Designing an antibody against a Rhodobacterales helix-turn-helix regulator

The starting design is an antibody Fv, with a heavy chain (HC) and a light chain (LC), that sits across a short loop and neighboring helices of a helix-turn-helix transcriptional regulator from Rhodobacterales.

Target: MTTLAEFIEASKETQAAIAAKLRISKAYMSDLVNDNRRPGLELAVRIERLTGGKVPASSWISEELHEEPAAGVGEGERAA

Starting design: VH: EVQLVQSGPEVKKPGASIKVSCRASGYTFTDYLITWVRQAPGQGLEWMGWIYEDGIASNSAQKFQGRVTMTTDTSTSTAYMEVRSLRSDDTAVYYCARENLIDYGNGGIDYWGQGTLVTVSS VL: DIVMTQSPLSLPVTLGQPASISCRSSRGLLFDEGNTLLNWFQQRPGQSPRRLIHNASTRASGVPDRFSGSGSRTDFTLKISRVEAEDVGVYYCMQSIDLTLTFGQGTKVEIK

Co-folded model of the target and the binder:
Amino acid sequence: MTTLAEFIEASKETQAAIAAKLRISKAYMSDLVNDNRRPGLELAVRIERLTGGKVPASSWISEELHEEPAAGVGEGERAA
Amino acid sequence: EVQLVQSGPEVKKPGASIKVSCRASGYTFTDYLITWVRQAPGQGLEWMGWIYEDGIASNSAQKFQGRVTMTTDTSTSTAYMEVRSLRSDDTAVYYCARENLIDYGNGGIDYWGQGTLVTVSS
Amino acid sequence: DIVMTQSPLSLPVTLGQPASISCRSSRGLLFDEGNTLLNWFQQRPGQSPRRLIHNASTRASGVPDRFSGSGSRTDFTLKISRVEAEDVGVYYCMQSIDLTLTFGQGTKVEIK
């Protein structure tokens, strides 16, 4: 799991080019990268798709919402 | 004041191509899209495509992919749209328009050019 | 592609009376808080379109306050509180939430 800023830093593309692919302004993109703004669901999904899952939509929500259900069910055997 | 001034009307034969220009003024030609929309006589508005003013990205409607080319020249603040292999049903007024990227409520087309009538007839 | 459906397609109105135009999209147009990607345009006879409303309800600069937009998600309305002779023309809604922009069919407003 990578932040949007980390993804852009590792990318050959400029921040502006990525903003254009997302159809958001350069200012909106800067706010996302600097953690001054959180994307809505639509944009979070677009970022996930654009980044091939490296910046998942779930990375924008609170840590407690990332937690798995209680561990006694489905651990390991659901892997694939 | 923002203005988009397009090239003049043209009459073409089927099979020819047309290149319509759209010169922008009154703002810095870098942060918007130029969107191309056409209108056949007596018909509604049909989106053709958009291009980012600095040329870094573009998208076009599926029906036009393969015969429409959009370009920009930032040194002259001008966008171009070329339609190849013209048919009689390409007779329309072709508009350029400035489109805002998604931001704080500004998204969408805010200024339109005057339109360029292209007539395709034998 | 997102389908934009306007109703009615023809709207004869009496001068000085209100007019109402409906636009429905095949999906929600809320991108995020503060960005509902629905625009309204007016095209007077023989002229280029001009923007009336953006963000579903925000009047563009220079648009008279007799024009108002409302609605949310998929259902939007443009209202003219008192139709004037200069309001004759065709009105279009447009979505810009997607990479492919689509317009409604247009609503022709004319004085009866």

Numbering runs sequentially along each chain. All structures and outcomes here come from computation, not from measured affinities.

The third HC binding loop lies along target Arg23, Ile24 and Ser25, with HC Glu99 forming a salt bridge to Arg23. LC Phe31 rests against target Ile24, Glu42, Leu43 and Arg46. Each trial mutates the incumbent, the best design so far, and is compared with it.

What's the likely effect of glutamine in place of HC Thr30 and tyrosine in place of HC Glu99?

Prediction: Likely a large loss in binding. No reliable pose emerges. Thr30 only grazes target Lys26, so the lost charge pairing of Glu99 with target Arg23 is the stronger suspect.

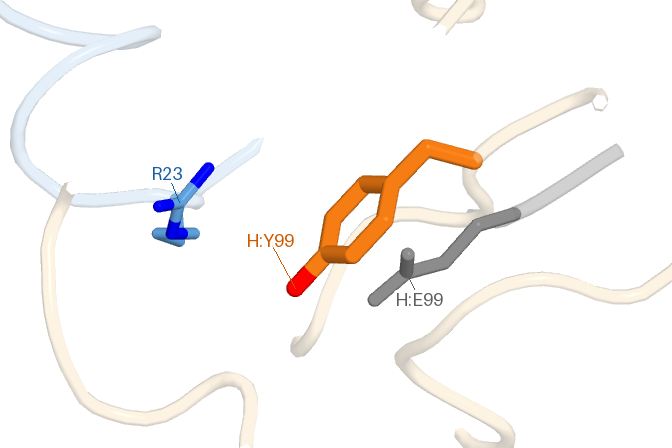
Tyrosine in place of HC Glu99 near target Arg23, with the old side chain gray, the new one orange and target residues blue. In every panel, a dashed line is a polar contact in that particular model; a bond that most other predictions lack is treated as absent in the text.

I would be grateful to learn how binding should respond to glutamine in place of HC Leu101, valine in place of HC Ile102 and proline in place of LC Phe31.

Prediction: Likely to lose binding. The pose shifts, Gln101 and Val102 let go of target Ser25, and proline only brushes target Glu42. Losing the broad aromatic surface of Phe31 may contribute.

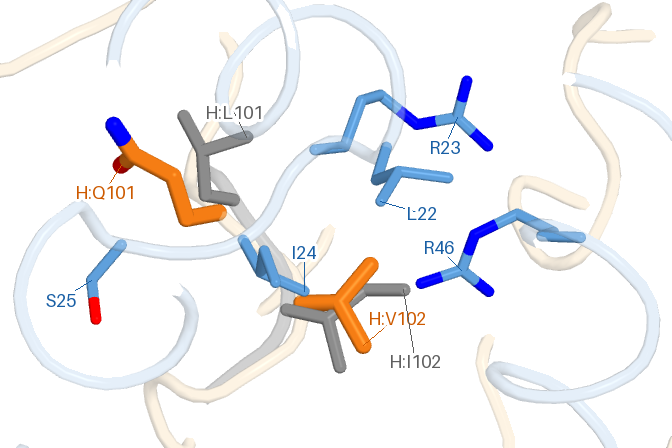
Glutamine at HC 101 and valine at HC 102 by target Arg23, Ile24 and Ser25, with the old binder overlaid on the new pose.

Is the variant with arginine in place of HC Leu33 and asparagine in place of both LC Asp32 and LC Asp98 a stronger binder?

Prediction: No, it's much weaker, and its placement is uncertain. The mutations remove the Asp32 salt bridge to target Arg37 and put a positive charge near target Arg23, plausibly a poor match for an arginine-rich surface.

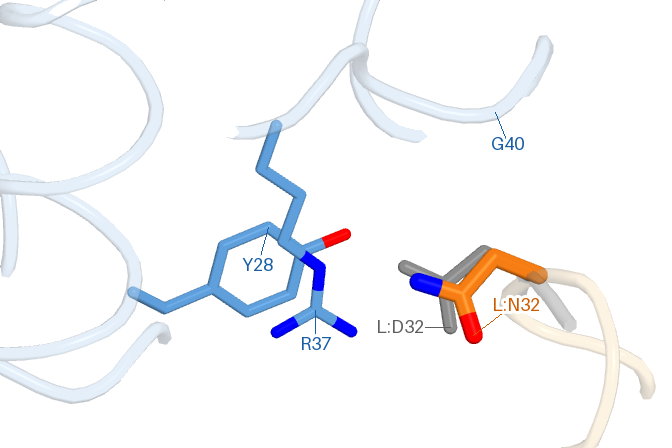
Asparagine at LC 32 near target Tyr28 and Arg37, overlaid on the earlier pose.

Give me a call on tryptophan in place of HC Leu33 and valine in place of HC Asp103: keep, cut, or indifferent?

Prediction: Cut; binding worsens. Valine cannot make the aspartate's hydrogen bond to target Ser25. Tryptophan reaches target Ala20 and Arg23, but HC Leu101 and LC Ser96 lose hold of that arginine, perhaps through crowding.

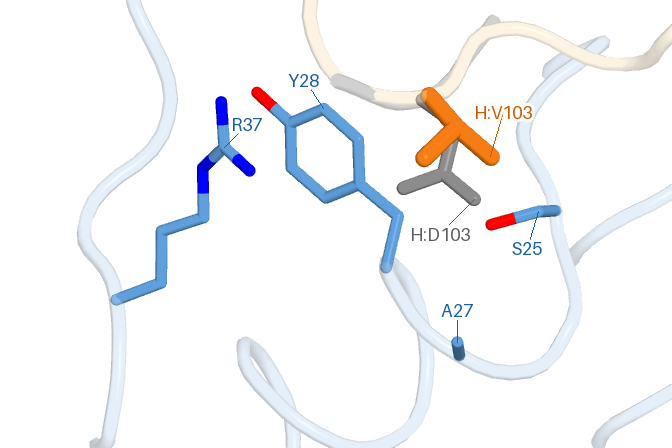
Valine at HC 103 beside target Ser25 and Tyr28.

What's the likely effect of leucine in place of HC Ile102 and asparagine in place of LC Asp32?

Prediction: Likely no real change, so the incumbent stays. Leucine keeps the backbone hydrogen bond with target Arg23, while Asn32 gives up target Tyr28 and Arg37. Those contacts appear dispensable, though new ones from HC Leu33 and Asp103 may compensate.

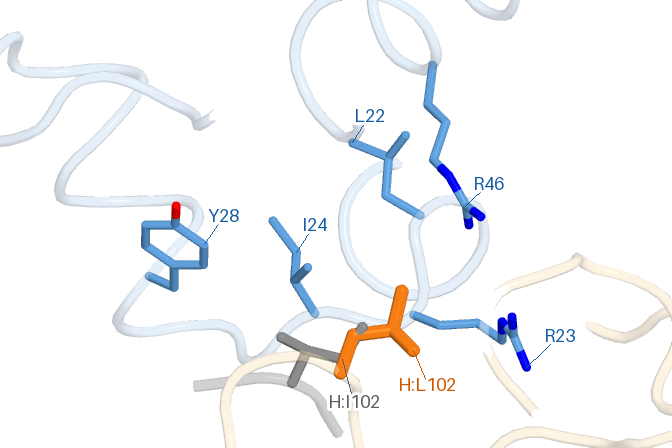
Leucine at HC 102 beside target Arg23 and Ile24.

I would be grateful to learn whether tyrosine in place of HC Trp50, with asparagine in place of HC Leu101, is expected to keep, gain or lose binding.

Prediction: Likely to lose binding. Position 50 stays peripheral and Asn101 still meets target Arg23 through Ser25, but neighboring HC Ile102 slips off Ile24 and Ser25. A short polar side chain may support this loop less well than leucine.

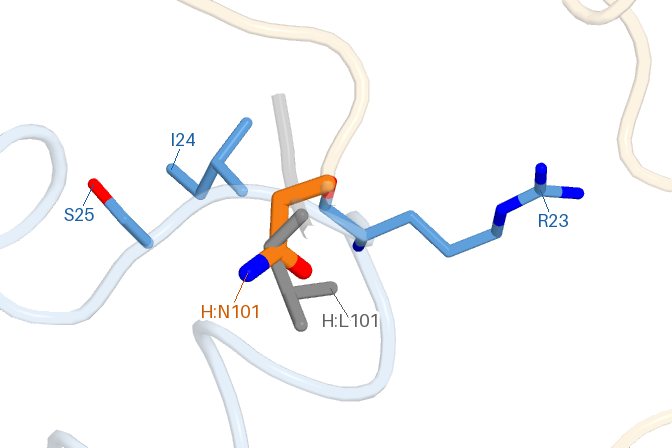
Asparagine at HC 101 beside target Arg23, Ile24 and Ser25.

Is binding stronger with methionine in place of HC Tyr52, glutamate in place of HC Leu101 and proline in place of LC Phe31?

Prediction: No, it's far weaker, with no dependable pose. Tyr52 covers target Ala20 and Lys26 in the incumbent. Removing that ring and Phe31 while charging position 101 probably strips away too much nonpolar packing.

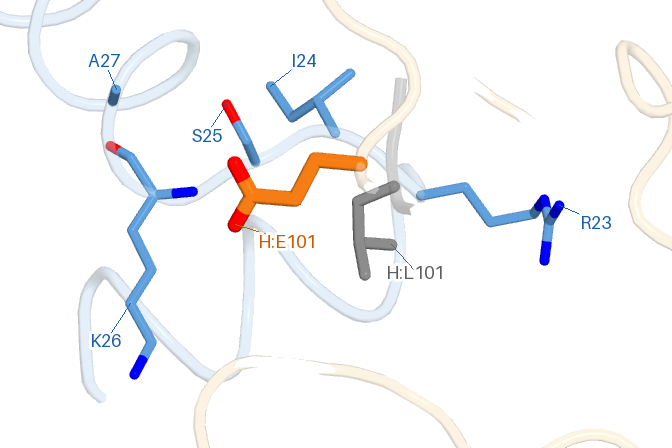
Glutamate at HC 101 near target Arg23 through Lys26, overlaid on the earlier pose.

Give me a call on tryptophan in place of HC Glu99 and leucine in place of LC Asp32: keep, cut, or indifferent?

Prediction: Cut; binding worsens sharply. The complex cannot be placed with confidence. Salt bridges to target Arg23 and Arg37 are both forfeited, but an earlier trial tolerates losing Asp32, which points toward Glu99.

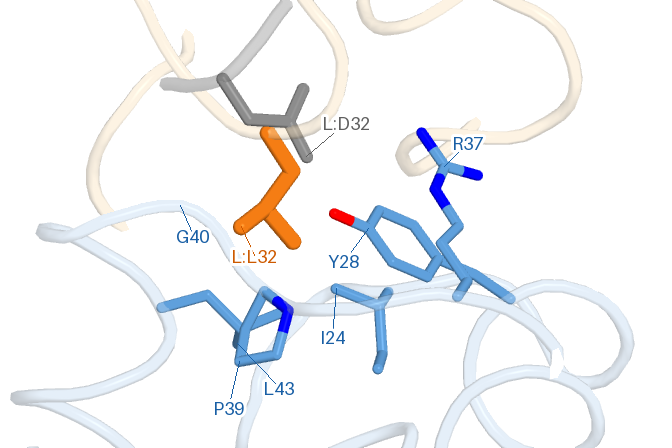
Leucine at LC 32 near target Tyr28 and Arg37, overlaid on the earlier pose.

What's the likely effect of threonine in place of HC Ile56, phenylalanine in place of HC Ile102 and serine in place of LC Asp98?

Prediction: Likely a loss in binding. Threonine leaves target Ala17, and Phe102 trades packing on target Arg23 and Ile24 for Tyr28. Ser98 preserves its backbone bond to Arg23. Salt bridges to target Lys26 and Glu42 disappear elsewhere, so the cause may be spread out.

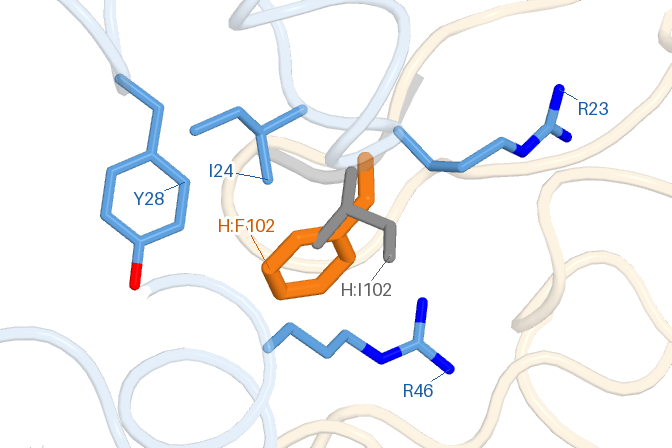
Phenylalanine at HC 102 among target Arg23, Ile24 and Tyr28.

I would be grateful to learn how binding should fare with phenylalanine in place of HC Trp50, leucine in place of HC Ile56 and glutamate in place of HC Asp103.

Prediction: Likely to lose binding. A longer acid might misalign the hydrogen bond to target Ser25, but without a trustworthy pose, contacts cannot explain why these conservative mutations cost anything.

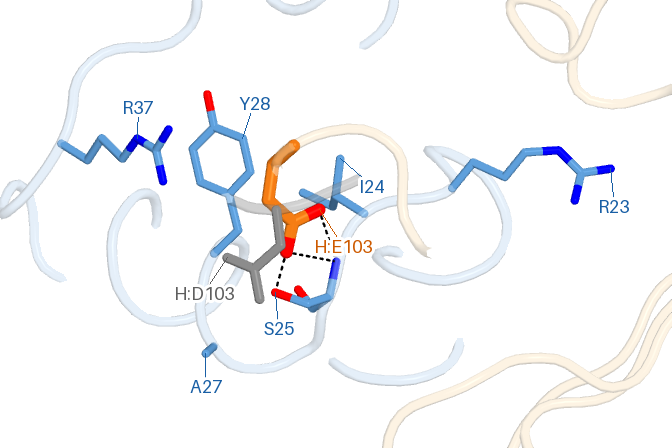
Glutamate at HC 103 near target Ser25, Tyr28 and Arg37.

Is the variant with glutamate in place of HC Ile56, phenylalanine in place of HC Tyr104 and tyrosine in place of LC Phe31 a stronger binder?

Prediction: Yes, stronger, and it becomes the incumbent. In a shifted pose, Glu56 leaves target Ala17 for Ala16 and a salt bridge with Lys26, which HC Asp31 releases. Tyr31 hydrogen-bonds to the backbone of target Leu22, probably through its added hydroxyl, and packs against Arg23 and Arg46. Phe104 drops the tyrosine's bonds to target Asp31 and Arg37. The credit cannot be divided among these mutations.

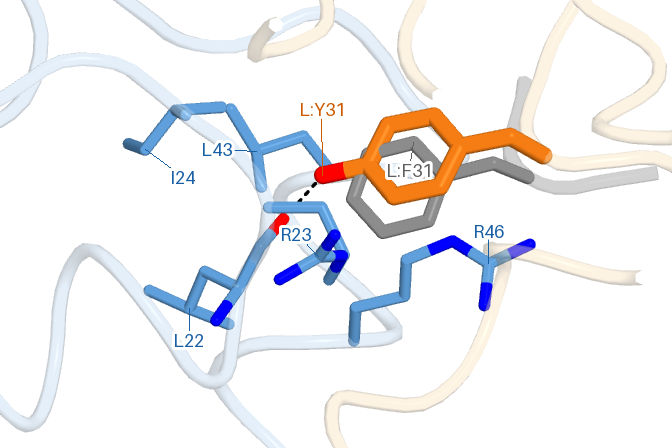
Tyrosine at LC 31 by target Leu22, Arg23 and Arg46, with the old binder overlaid on the new pose.

Give me a call on methionine in place of HC Leu101 and threonine in place of LC Leu99: keep, cut, or indifferent?

Prediction: Keep; binding improves, and both mutations join the incumbent. Methionine retains target Arg23 through Ser25 and adds Ala20, as suits a long, flexible nonpolar chain. The smaller Thr99 stays on Ala20 and exchanges target Lys21 for Arg23, while HC Ile102 regains target Ile24. Either mutation could account for the gain.

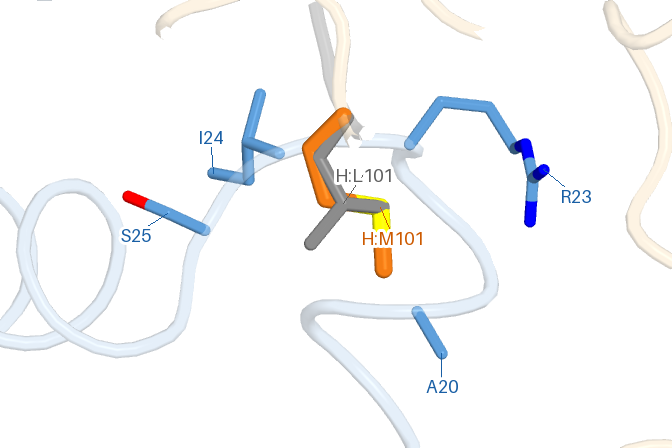
Methionine at HC 101 beside target Ala20, Arg23, Ile24 and Ser25.

What's the likely effect of threonine in place of HC Asp54, tyrosine in place of LC Glu33 and valine in place of LC Ile97?

Prediction: Likely a loss in binding. Tyr33 finds the backbone of target Arg38 and Val97 meets target Arg46. These gains apparently fail to offset the lost Asp54 salt bridge to target Lys26 and the broken backbone bonds from LC Leu30 and Tyr31 to Arg46.

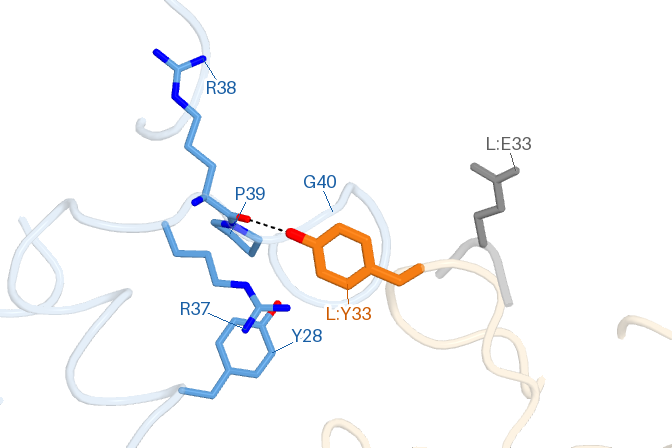
Tyrosine at LC 33 near target Arg37 and Arg38, with the old binder overlaid on the new pose.

I would be grateful to learn how binding should respond to glutamate in place of HC Asp31 and aspartate in place of both HC Phe104 and LC Tyr31.

Prediction: Likely to lose binding heavily. The pose moves, and Glu31 pairs with target Lys26 as HC Glu56 lets go. Neither new aspartate holds the target, whereas Phe104 covers Ser25 and Tyr31 covers Leu22, Arg23 and Arg46. Negative charge seems a poor substitute for aromatic packing.

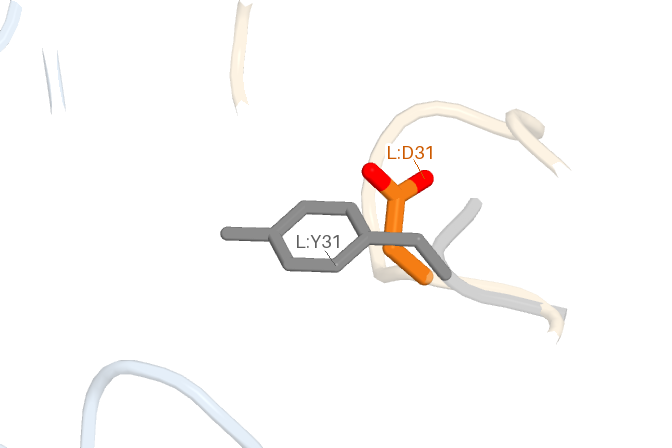
Aspartate at LC 31, with the old binder overlaid on the new pose and no target residue close enough to draw.

Is binding stronger with leucine in place of HC Glu99, phenylalanine in place of LC Tyr31 and valine in place of LC Thr99?

Prediction: No, it's much weaker. Leucine touches target Arg23 but cannot balance its charge. Phe31 loses the bond to target Leu22 and returns to Glu42 and Leu43, while valine leaves target Ala20 and Arg23. All could contribute.

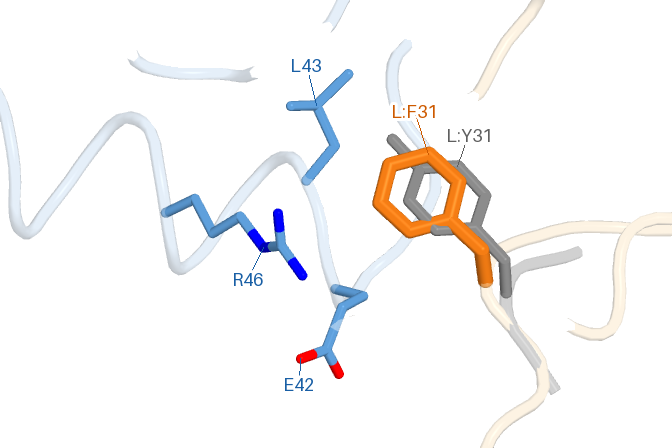
Phenylalanine at LC 31 by target Glu42, Leu43 and Arg46, with the old binder overlaid on the new pose.

Give me a call on tyrosine in place of HC Glu99 and aspartate in place of LC Ile97: keep, cut, or indifferent?

Prediction: Cut; binding worsens greatly. Asp97, replacing a marginal contact, forms a salt bridge with target Arg46, but Tyr99 merely leans on target Arg23. The new charge pair apparently cannot replace the old one.

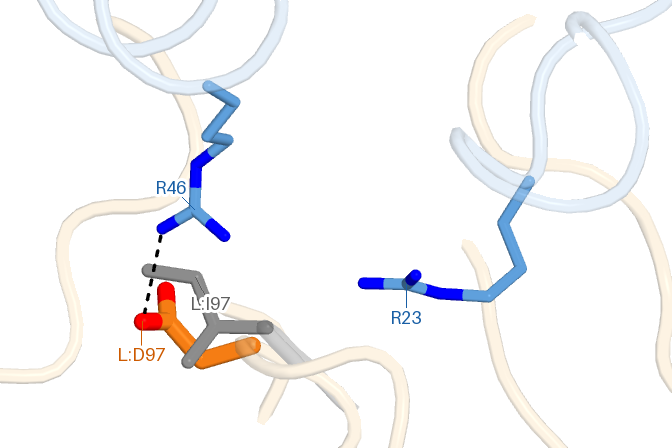
Aspartate at LC 97 near target Arg23 and Arg46, with the old binder overlaid on the new pose.

The best design carries HC Glu56, Met101 and Phe104 with LC Tyr31 and Thr99. It is predicted to bind far better than the start, with moderate confidence in the modelled interface.

Final design: VH: EVQLVQSGPEVKKPGASIKVSCRASGYTFTDYLITWVRQAPGQGLEWMGWIYEDGEASNSAQKFQGRVTMTTDTSTSTAYMEVRSLRSDDTAVYYCARENMIDFGNGGIDYWGQGTLVTVSS VL: DIVMTQSPLSLPVTLGQPASISCRSSRGLLYDEGNTLLNWFQQRPGQSPRRLIHNASTRASGVPDRFSGSGSRTDFTLKISRVEAEDVGVYYCMQSIDTTLTFGQGTKVEIK

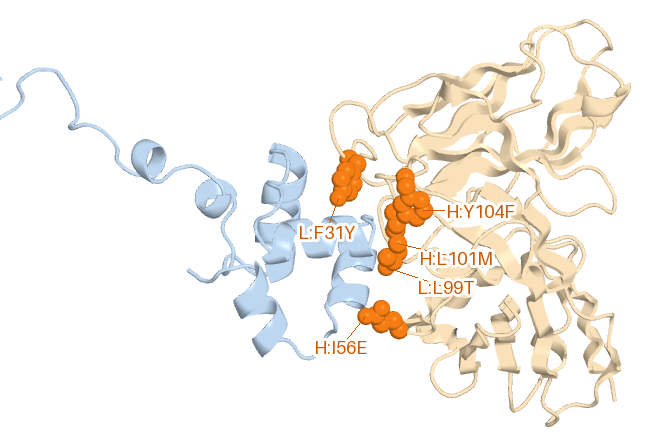
The final complex, with the target pale blue, the binder pale orange and side chains that differ from the start as orange spheres.

What does this target want from a binder? The predictions favor an acid at HC 99 facing target Arg23: every variant without it fares far worse, though each carries other mutations. They also favor acids at HC 54 and 56 for target Lys26, a nonpolar chain such as methionine at HC 101, isoleucine or leucine at HC 102, and aspartate at HC 103 for target Ser25. Tyrosine suits HC 52, over target Ala16 and Ala20, and LC 31, between target Leu22 and Arg46, while threonine fits LC 99. They disfavor polar side chains at HC 101, bulky ones at HC 33, and proline or aspartate at LC 31.